Designing a nanobody against a Carnobacterium transcriptional regulator

The target is a helix-turn-helix transcriptional regulator from Carnobacterium.

Target sequence: MIESFAEKVERRLSDKGMTNYFLAKKLGISPSYLSEILNGKKLAIEQRVKIAEYLEFKLEIADVRKPLNVKGKEVAR

Starting nanobody, numbered sequentially rather than by an antibody scheme: QVQLQESGGGLVQAGGSLRLSCAASGYISGISSAGWYRQAPGKEREFVAAIISSGLTFYADSVKGRFTISRDNAKNTVYLQMNSLKPEDTAVYYCAAVLLSSPEKDYWGQGTQVTVSS

Backbone model:
């Protein structure tokens, strides 16, 4: 299976000994917004680029794709 | 309240070109990043192209080399130049944007139909 954007982020944070909270503070965004990005609830293309740059991983096209099930209903996957 | 409106869709023969526009209406301080998505009947909405505040662009492999995203910040408008169109490009095209004044919100347009005949 292909590693998701969220999985890449979590792996790189673990490798660098950083928390999600620390990352949010470095990006200048709220921790809840970062959570929404990682859960695929937000478009956030610019933030995904900044995250990949900060955590030093290659941003792939799949990482900027928005989940398609956001019309008032959330999908738990 | 901010609204995005797509225009420029229509019917075109394969190999032809169209230019889509997405204009933000209402009071805004500017567009931070924007993108184009498309949805064909019976399929999931898919990513087409995006541009961020630095000017960096991203394209789906299926459109690379044929489509160009751009923007005019003075007009709060985002464009998608679509060249060498194929029947597979037939879809409703949606623009999406993140605004400088509301960086944690996504805005979506209503969509414009693009139909490419063989």
């Amino acid at each position: 299976m292909i590693e998701s954007f969220a999985e890449k982020v979590e792996r790189r944070l673990s490798d660098k000994g950083m928390t999600n909270y620390f990352l949010a503070k470095k990006l200048g965004i709220s921790p809840s917004y970062l959570s929404e990005i990682l859960n695929g609830k937000k478009l956030a293309i610019e933030q995904r680029v900044k995250i990949a740059e900060y955590l030093e991983f290659k941003l792939e096209i799949a990482d900027v794709r928005k989940p398609l099930n956001v019309k008032g209903k959330e999908v738990a996957r | 309240q901010v609204q995005l409106q797509e225009s420029g869709g229509g019917l075109v023969q394969a190999g032809g070109s169209l230019r889509l526009s997405c204009a933000a209406s209402g009071y805004i301080s500017g567009i931070s990043s924007a993108g184009w998505y498309r949805q064909a009947p019976g399929k999931e909405r898919e990513f087409v192209a995006a541009i961020i505040s630095s000017g960096l662009t991203f394209y789906a492999d299926s459109v690379k080399g044929r489509f160009t995203i751009s923007r005019d910040n003075a007009k709060n408008t985002v464009y998608l130049q679509m060249n060498s169109l194929k029947p597979e490009d037939t879809a409703v095209y949606y623009c999406a944007a993140v605004l400088l004044s509301s960086p944690e919100k996504d805005y979506w347009g209503q969509g414009t139909q693009v139909t490419v005949s063989s």

All structures and binding outcomes here are computed predictions, and none has been measured in an assay.

1. Is S32N, in the binder's CDR1 loop, good or bad for binding? Good, according to the prediction. S32 hydrogen-bonds to target E46, whereas N32 packs against that same helical residue. Trading a hydrogen bond for packing does not by itself explain the gain. This variant becomes the template, the best design so far, on which further mutations are made.

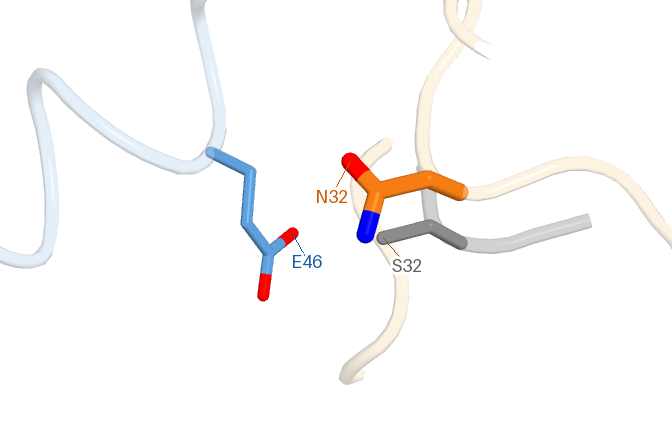
S32N beside target E46, with the old side chain in gray, the new one in orange and the target in blue. Each close-up shows one of several predicted models, with close polar atoms joined by dashes; the text follows the consensus of the predictions, so the two can differ.

2. If we introduce E104V in CDR3, should we expect the binder to improve? No, expect a large decline. The E104 side chain hydrogen-bonds to both the backbone and side chain of target S30 and rests against target Y33, while its backbone bonds to target K42. Valine cannot make those side-chain bonds, which may be why the variant has no reliable predicted placement.

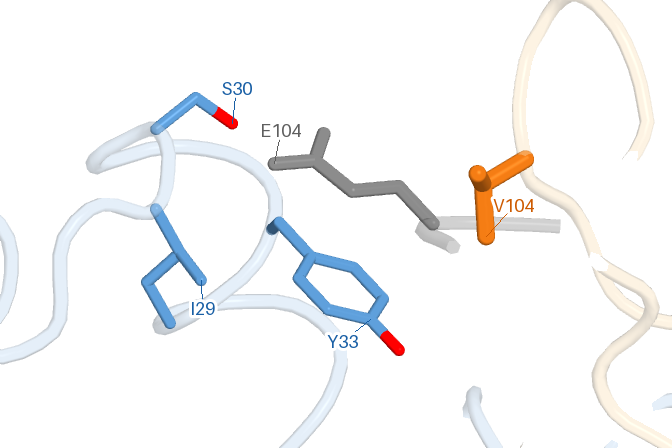
E104V overlaid on the template's pose, near target I29, S30 and Y33.

3. What does F58G, in CDR2, do to affinity for the target? It reduces the predicted affinity. F58 covers a hydrophobic patch formed by target I45, V49, L59, I61 and V64. With glycine the binding arrangement becomes uncertain, plausibly because no side chain is left to shield this patch from water.

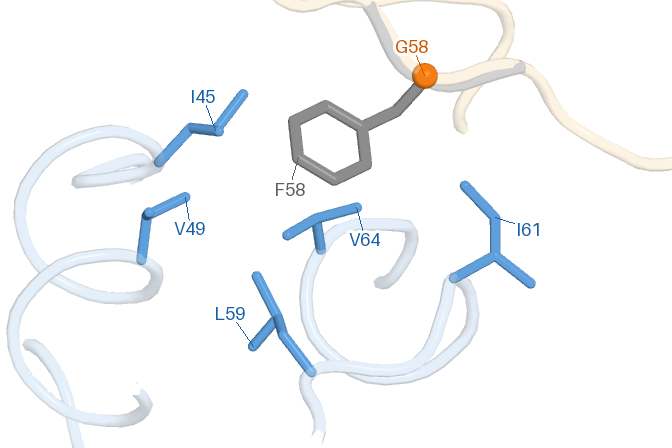
F58G with target I45, V49, L59, I61 and V64.

4. How do S33R, S53G and A97G, one in each CDR, together affect binding strength? Predicted strength falls sharply. In the template, binder S33 grazes target E46, S53 hydrogen-bonds to E46 through backbone and side chain, and A97 brushes target L43. The variant cannot be placed with confidence. Losing the S53 hydroxyl is one possible cause, but the three effects cannot be separated.

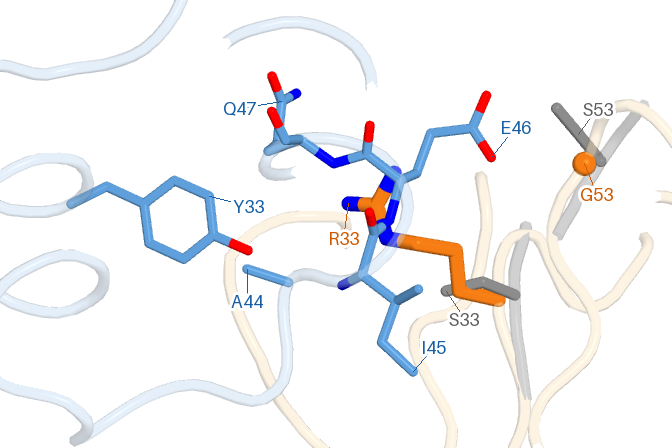
S33R and S53G overlaid on the template's pose, near target A44, I45, E46 and Q47.

5. Is E104I good or bad for binding? It is predicted to be very bad. Isoleucine is larger than valine, yet equally unable to replace glutamate's hydrogen bonds to target S30, and no dependable pose emerges. Hydrophobic bulk near target Y33 appears to be a poor substitute.

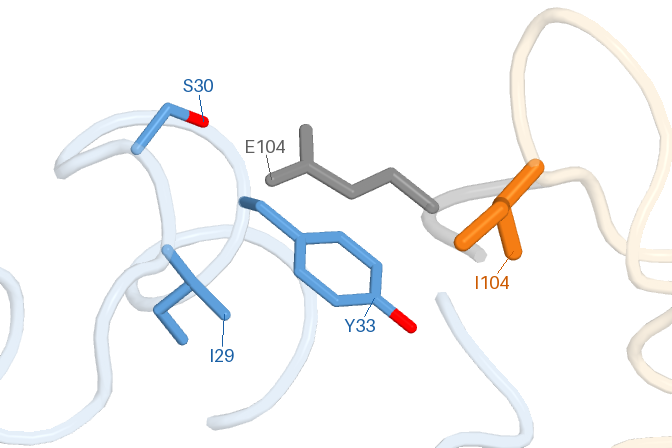
E104I overlaid on the template's pose, near target I29, S30 and Y33.

6. Should we expect D106A, in CDR3, to improve the binder? No, expect it to do much worse. D106 lies against K42 and L43 in a target loop and hydrogen-bonds to the L43 backbone. Alanine has no carboxylate to accept that bond, a likely reason why the modelled complex becomes uncertain.

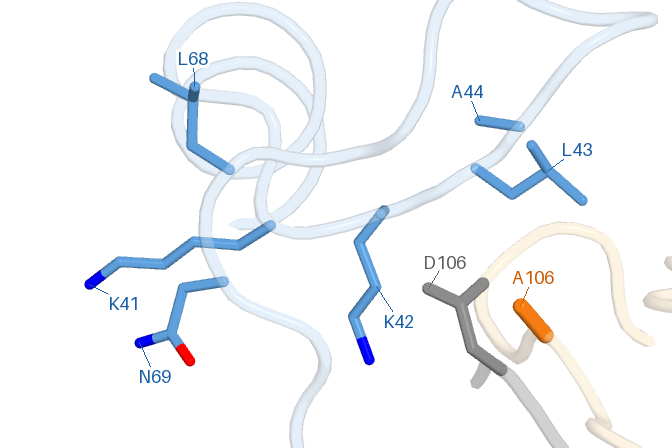
D106A with target K41, K42, L43 and A44.

7. What does F58Y do to affinity? It lowers the computed affinity. Tyrosine keeps the ring that covers the target's hydrophobic patch and adds only a hydroxyl, yet the pose is no longer trustworthy. Burying a polar group without a partner is costly, and that may be happening here.

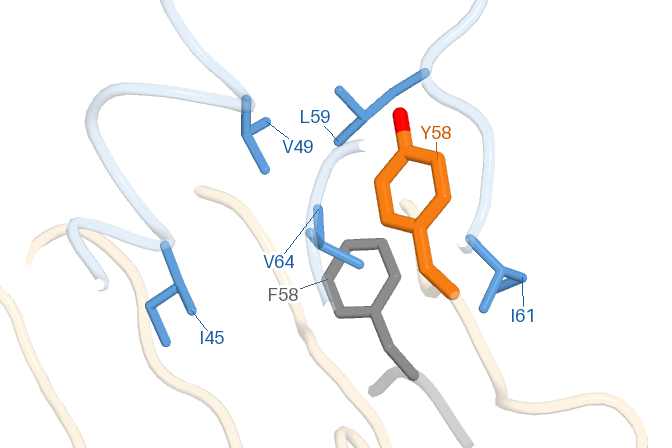
F58Y with target I45, V49, L59, I61 and V64.

8. What is the impact of E104D on binding strength? Predicted strength drops steeply. Aspartate keeps the charge but is one carbon shorter, and the variant finds no convincing pose. Read alongside valine and isoleucine, this suggests that bonding to target S30 takes both glutamate's carboxylate and its reach.

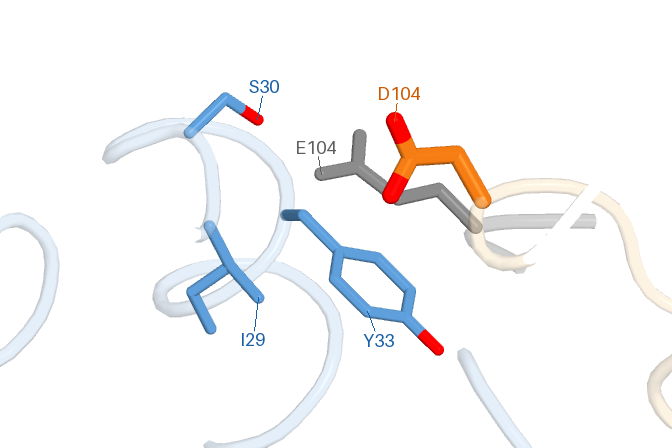
E104D overlaid on the template's pose, near target I29, S30 and Y33.

9. Is S53F, in CDR2, good or bad for binding? Bad, by prediction. Serine's small hydroxyl is a natural hydrogen-bond donor for the carboxylate of target E46. Phenylalanine replaces it with a bulky nonpolar ring, probably a poor neighbor for that charge, and the binder's placement is left in doubt.

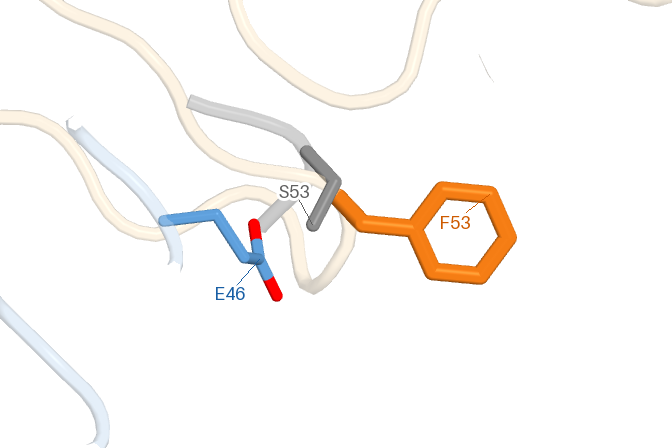
S53F beside target E46.

10. If we introduce A96L at the base of CDR3, should the binder improve? No, expect a large decline. A96 makes only light contact with target L43, and the leucine variant yields no reliable complex. The larger side chain may not fit, since a light contact need not mean spare room.

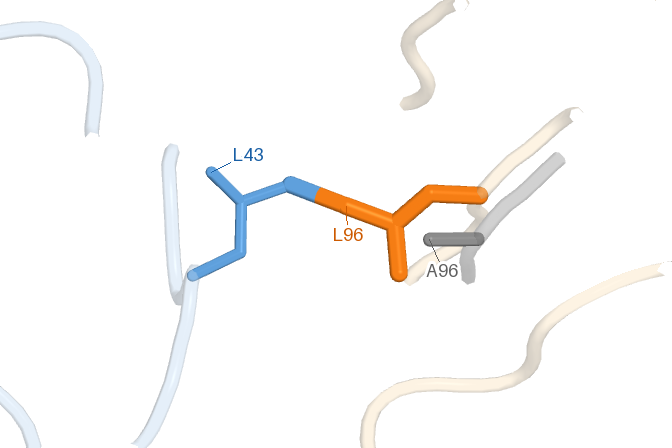
A96L beside target L43.

11. What does D106E do to affinity? It reduces the modelled affinity, though less than alanine does. The charge survives, but the pose is uncertain. An extra carbon may shift the carboxylate away from where aspartate meets the backbone of target L43.

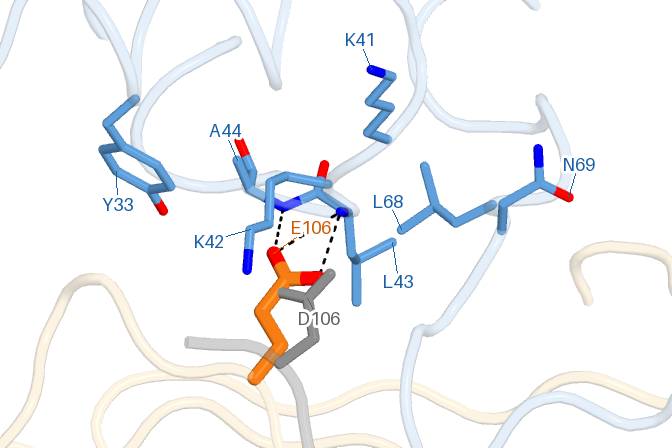
D106E with target K41, K42, L43 and A44.

12. How does F58L affect binding strength? Predicted strength is about unchanged. Where phenylalanine packs across the patch, leucine only skims target I45, V49 and L59, and the binder shifts. In its framework, Y37 gains a hydrogen bond to the backbone of target V64, Y37 and R45 meet target K66, and F47 loses contact with target R65. These gains may offset the losses. The template keeps F58.

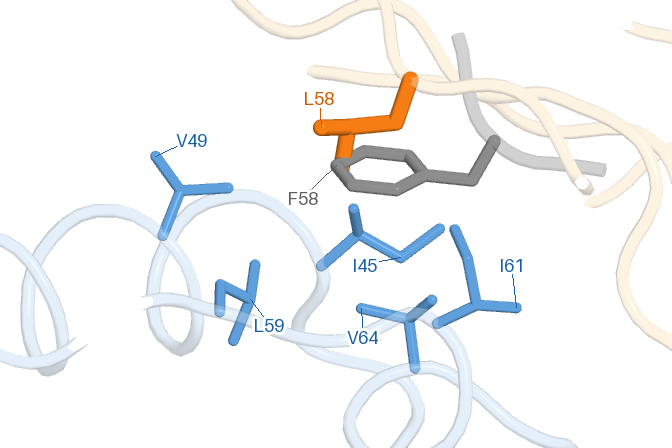
F58L with target I45, V49, L59, I61 and V64.

13. Are N32S, I52T and E104S together good or bad for binding? Very bad, the prediction says, and no credible pose remains. N32S undoes the earlier gain beside target E46. I52T puts a smaller, polar residue where CDR2 packs against target I45, E46 and V49, and E104S removes the carboxylate that bonds to target S30. Any of them could contribute.

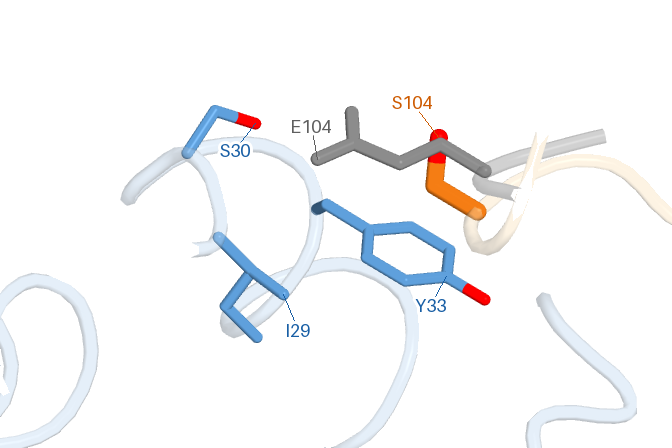
E104S overlaid on the template's pose, near target I29, S30 and Y33.

14. If we introduce S33G, A50Y and F58W together, should we expect improvement? Yes, improvement is expected. Binder G33, like the serine it replaces, only grazes target E46. In CDR2, Y50 packs against target I45, which alanine hardly reaches, while W58 covers target I45, V49 and V64 but gives up L59 and I61. The large rings may bury I45 better, although no single mutation can be credited. All three enter the template.

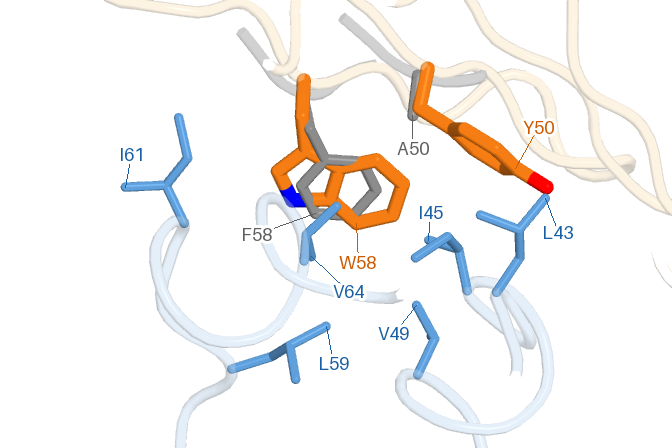
F58W and A50Y with target L43, I45, V49, L59, I61 and V64.

15. What does Y50G do to affinity? It greatly reduces the predicted affinity. Glycine removes the ring lying against target I45, and the binder loses its well-defined placement. This suggests that Y50 matters in the new template, although glycine's flexibility may also hurt.

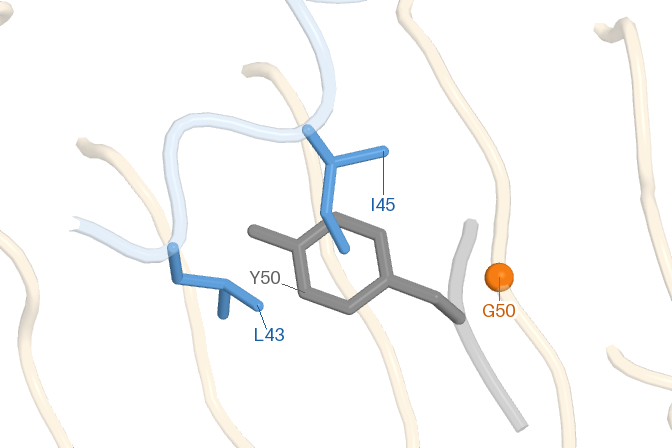
Y50G with target L43 and I45.

16. What is the impact of A97L, in CDR3, on binding strength? Computed strength decreases. A97 has no consistent target contact in this template and the variant's pose is unreliable, so the contacts do not explain the result. Leucine might disturb the binder's own loop.

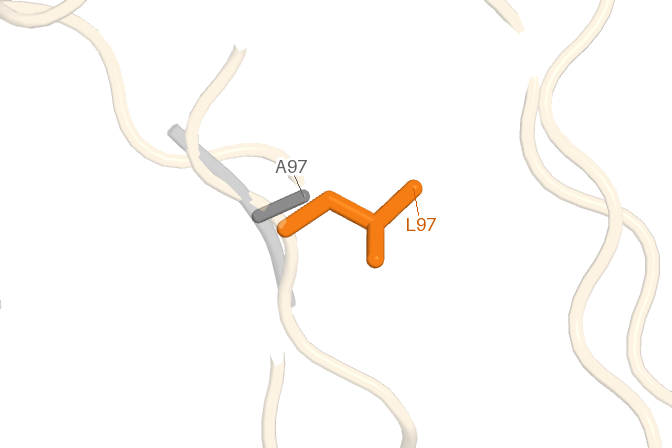
A97L, with no target residue close enough to be drawn.

17. Is D106K good or bad for binding? It is predicted to be very bad. Lysine cannot accept aspartate's hydrogen bond from the backbone of target L43, and it would bring a positive charge near target K42. Either could account for the lack of a dependable pose.

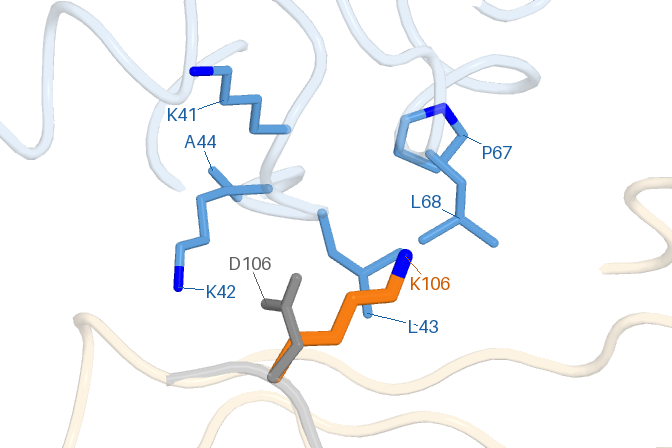
D106K overlaid on the template's pose, near target K41, K42, L43 and A44.

18. Should we expect G33Q, in CDR1, to improve the binder? Yes, a large improvement is expected. Glycine scarcely meets target E46, whereas Q33 packs against it and hydrogen-bonds to the backbone of target I45 and E46, as well as to target Q47. Binder W58 also picks up target I61. Glutamine's amide can both donate and accept hydrogen bonds, and its length seems to suit this stretch of helix. Q33 joins the template.

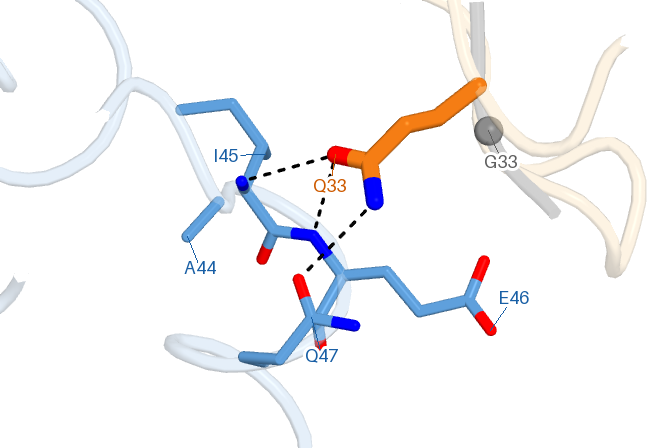
G33Q with target A44, I45, E46 and Q47.

19. What does L56R, in CDR2, do to affinity? It leaves the predicted affinity about where it is. L56 has no lasting contact with the target, and arginine merely brushes target V49, so this position probably lies at the rim of the interface. The template keeps L56.

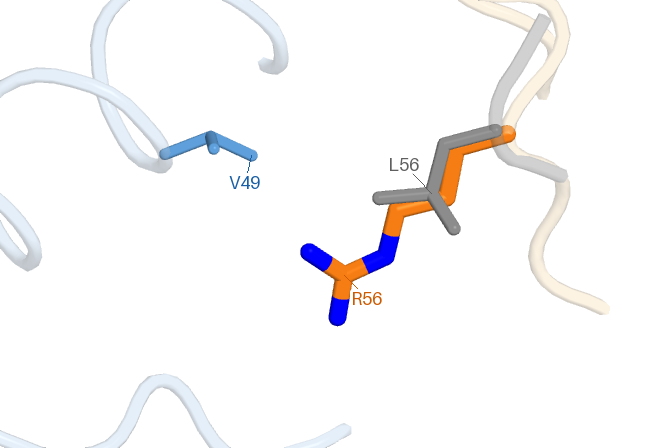
L56R beside target V49.

The best design overall is variant 18, which differs from the start by S32N, S33Q, A50Y and F58W. It is predicted to bind far better than the starting nanobody, with moderate confidence in the modelled interface.

Final sequence: QVQLQESGGGLVQAGGSLRLSCAASGYISGINQAGWYRQAPGKEREFVAYIISSGLTWYADSVKGRFTISRDNAKNTVYLQMNSLKPEDTAVYYCAAVLLSSPEKDYWGQGTQVTVSS

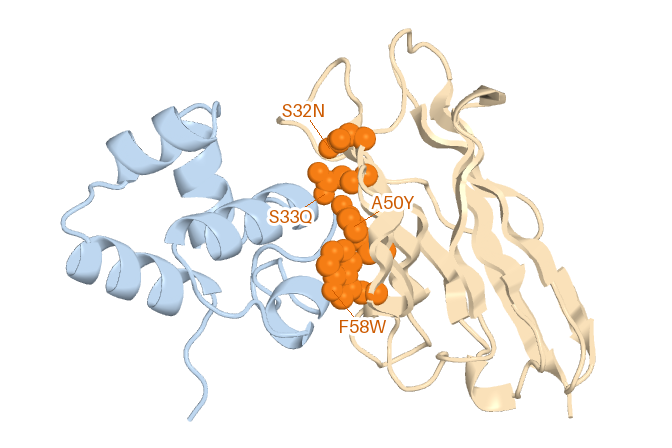
The whole final complex, with the target in pale blue, the binder in pale orange and the side chains that differ from the start as orange spheres.

What does this target want from a binder? Around target I45, E46 and Q47, the predictions favor neutral hydrogen-bonding side chains. Binder Q33 gives the clearest gain from a single mutation, and S53 supplies a small donor for E46. Asparagine is favored over serine at binder position 32, though the reason is unclear.

On the hydrophobic patch of target I45, V49, I61 and V64, the predictions favor the binder's aromatic Y50 and W58, introduced together, alongside I52. Size alone does not decide position 58: leucine roughly matches phenylalanine in a shifted pose, while tyrosine and glycine do worse.

At the target's loops, the predictions favor acidic residues of a particular length, with binder E104 for target S30 and binder D106 for the backbone of target L43. Framework aromatics complete the modelled interface, although none is tested by mutation: Y37 and W108 lie against target L43, W108 also meets target L68, and F47 meets target R65.

The predictions argue against removing either acid, exchanging glutamate and aspartate, or placing lysine at binder position 106. They also disfavor glycine at 50, phenylalanine at 53, and leucine in place of the small alanines at 96 and 97.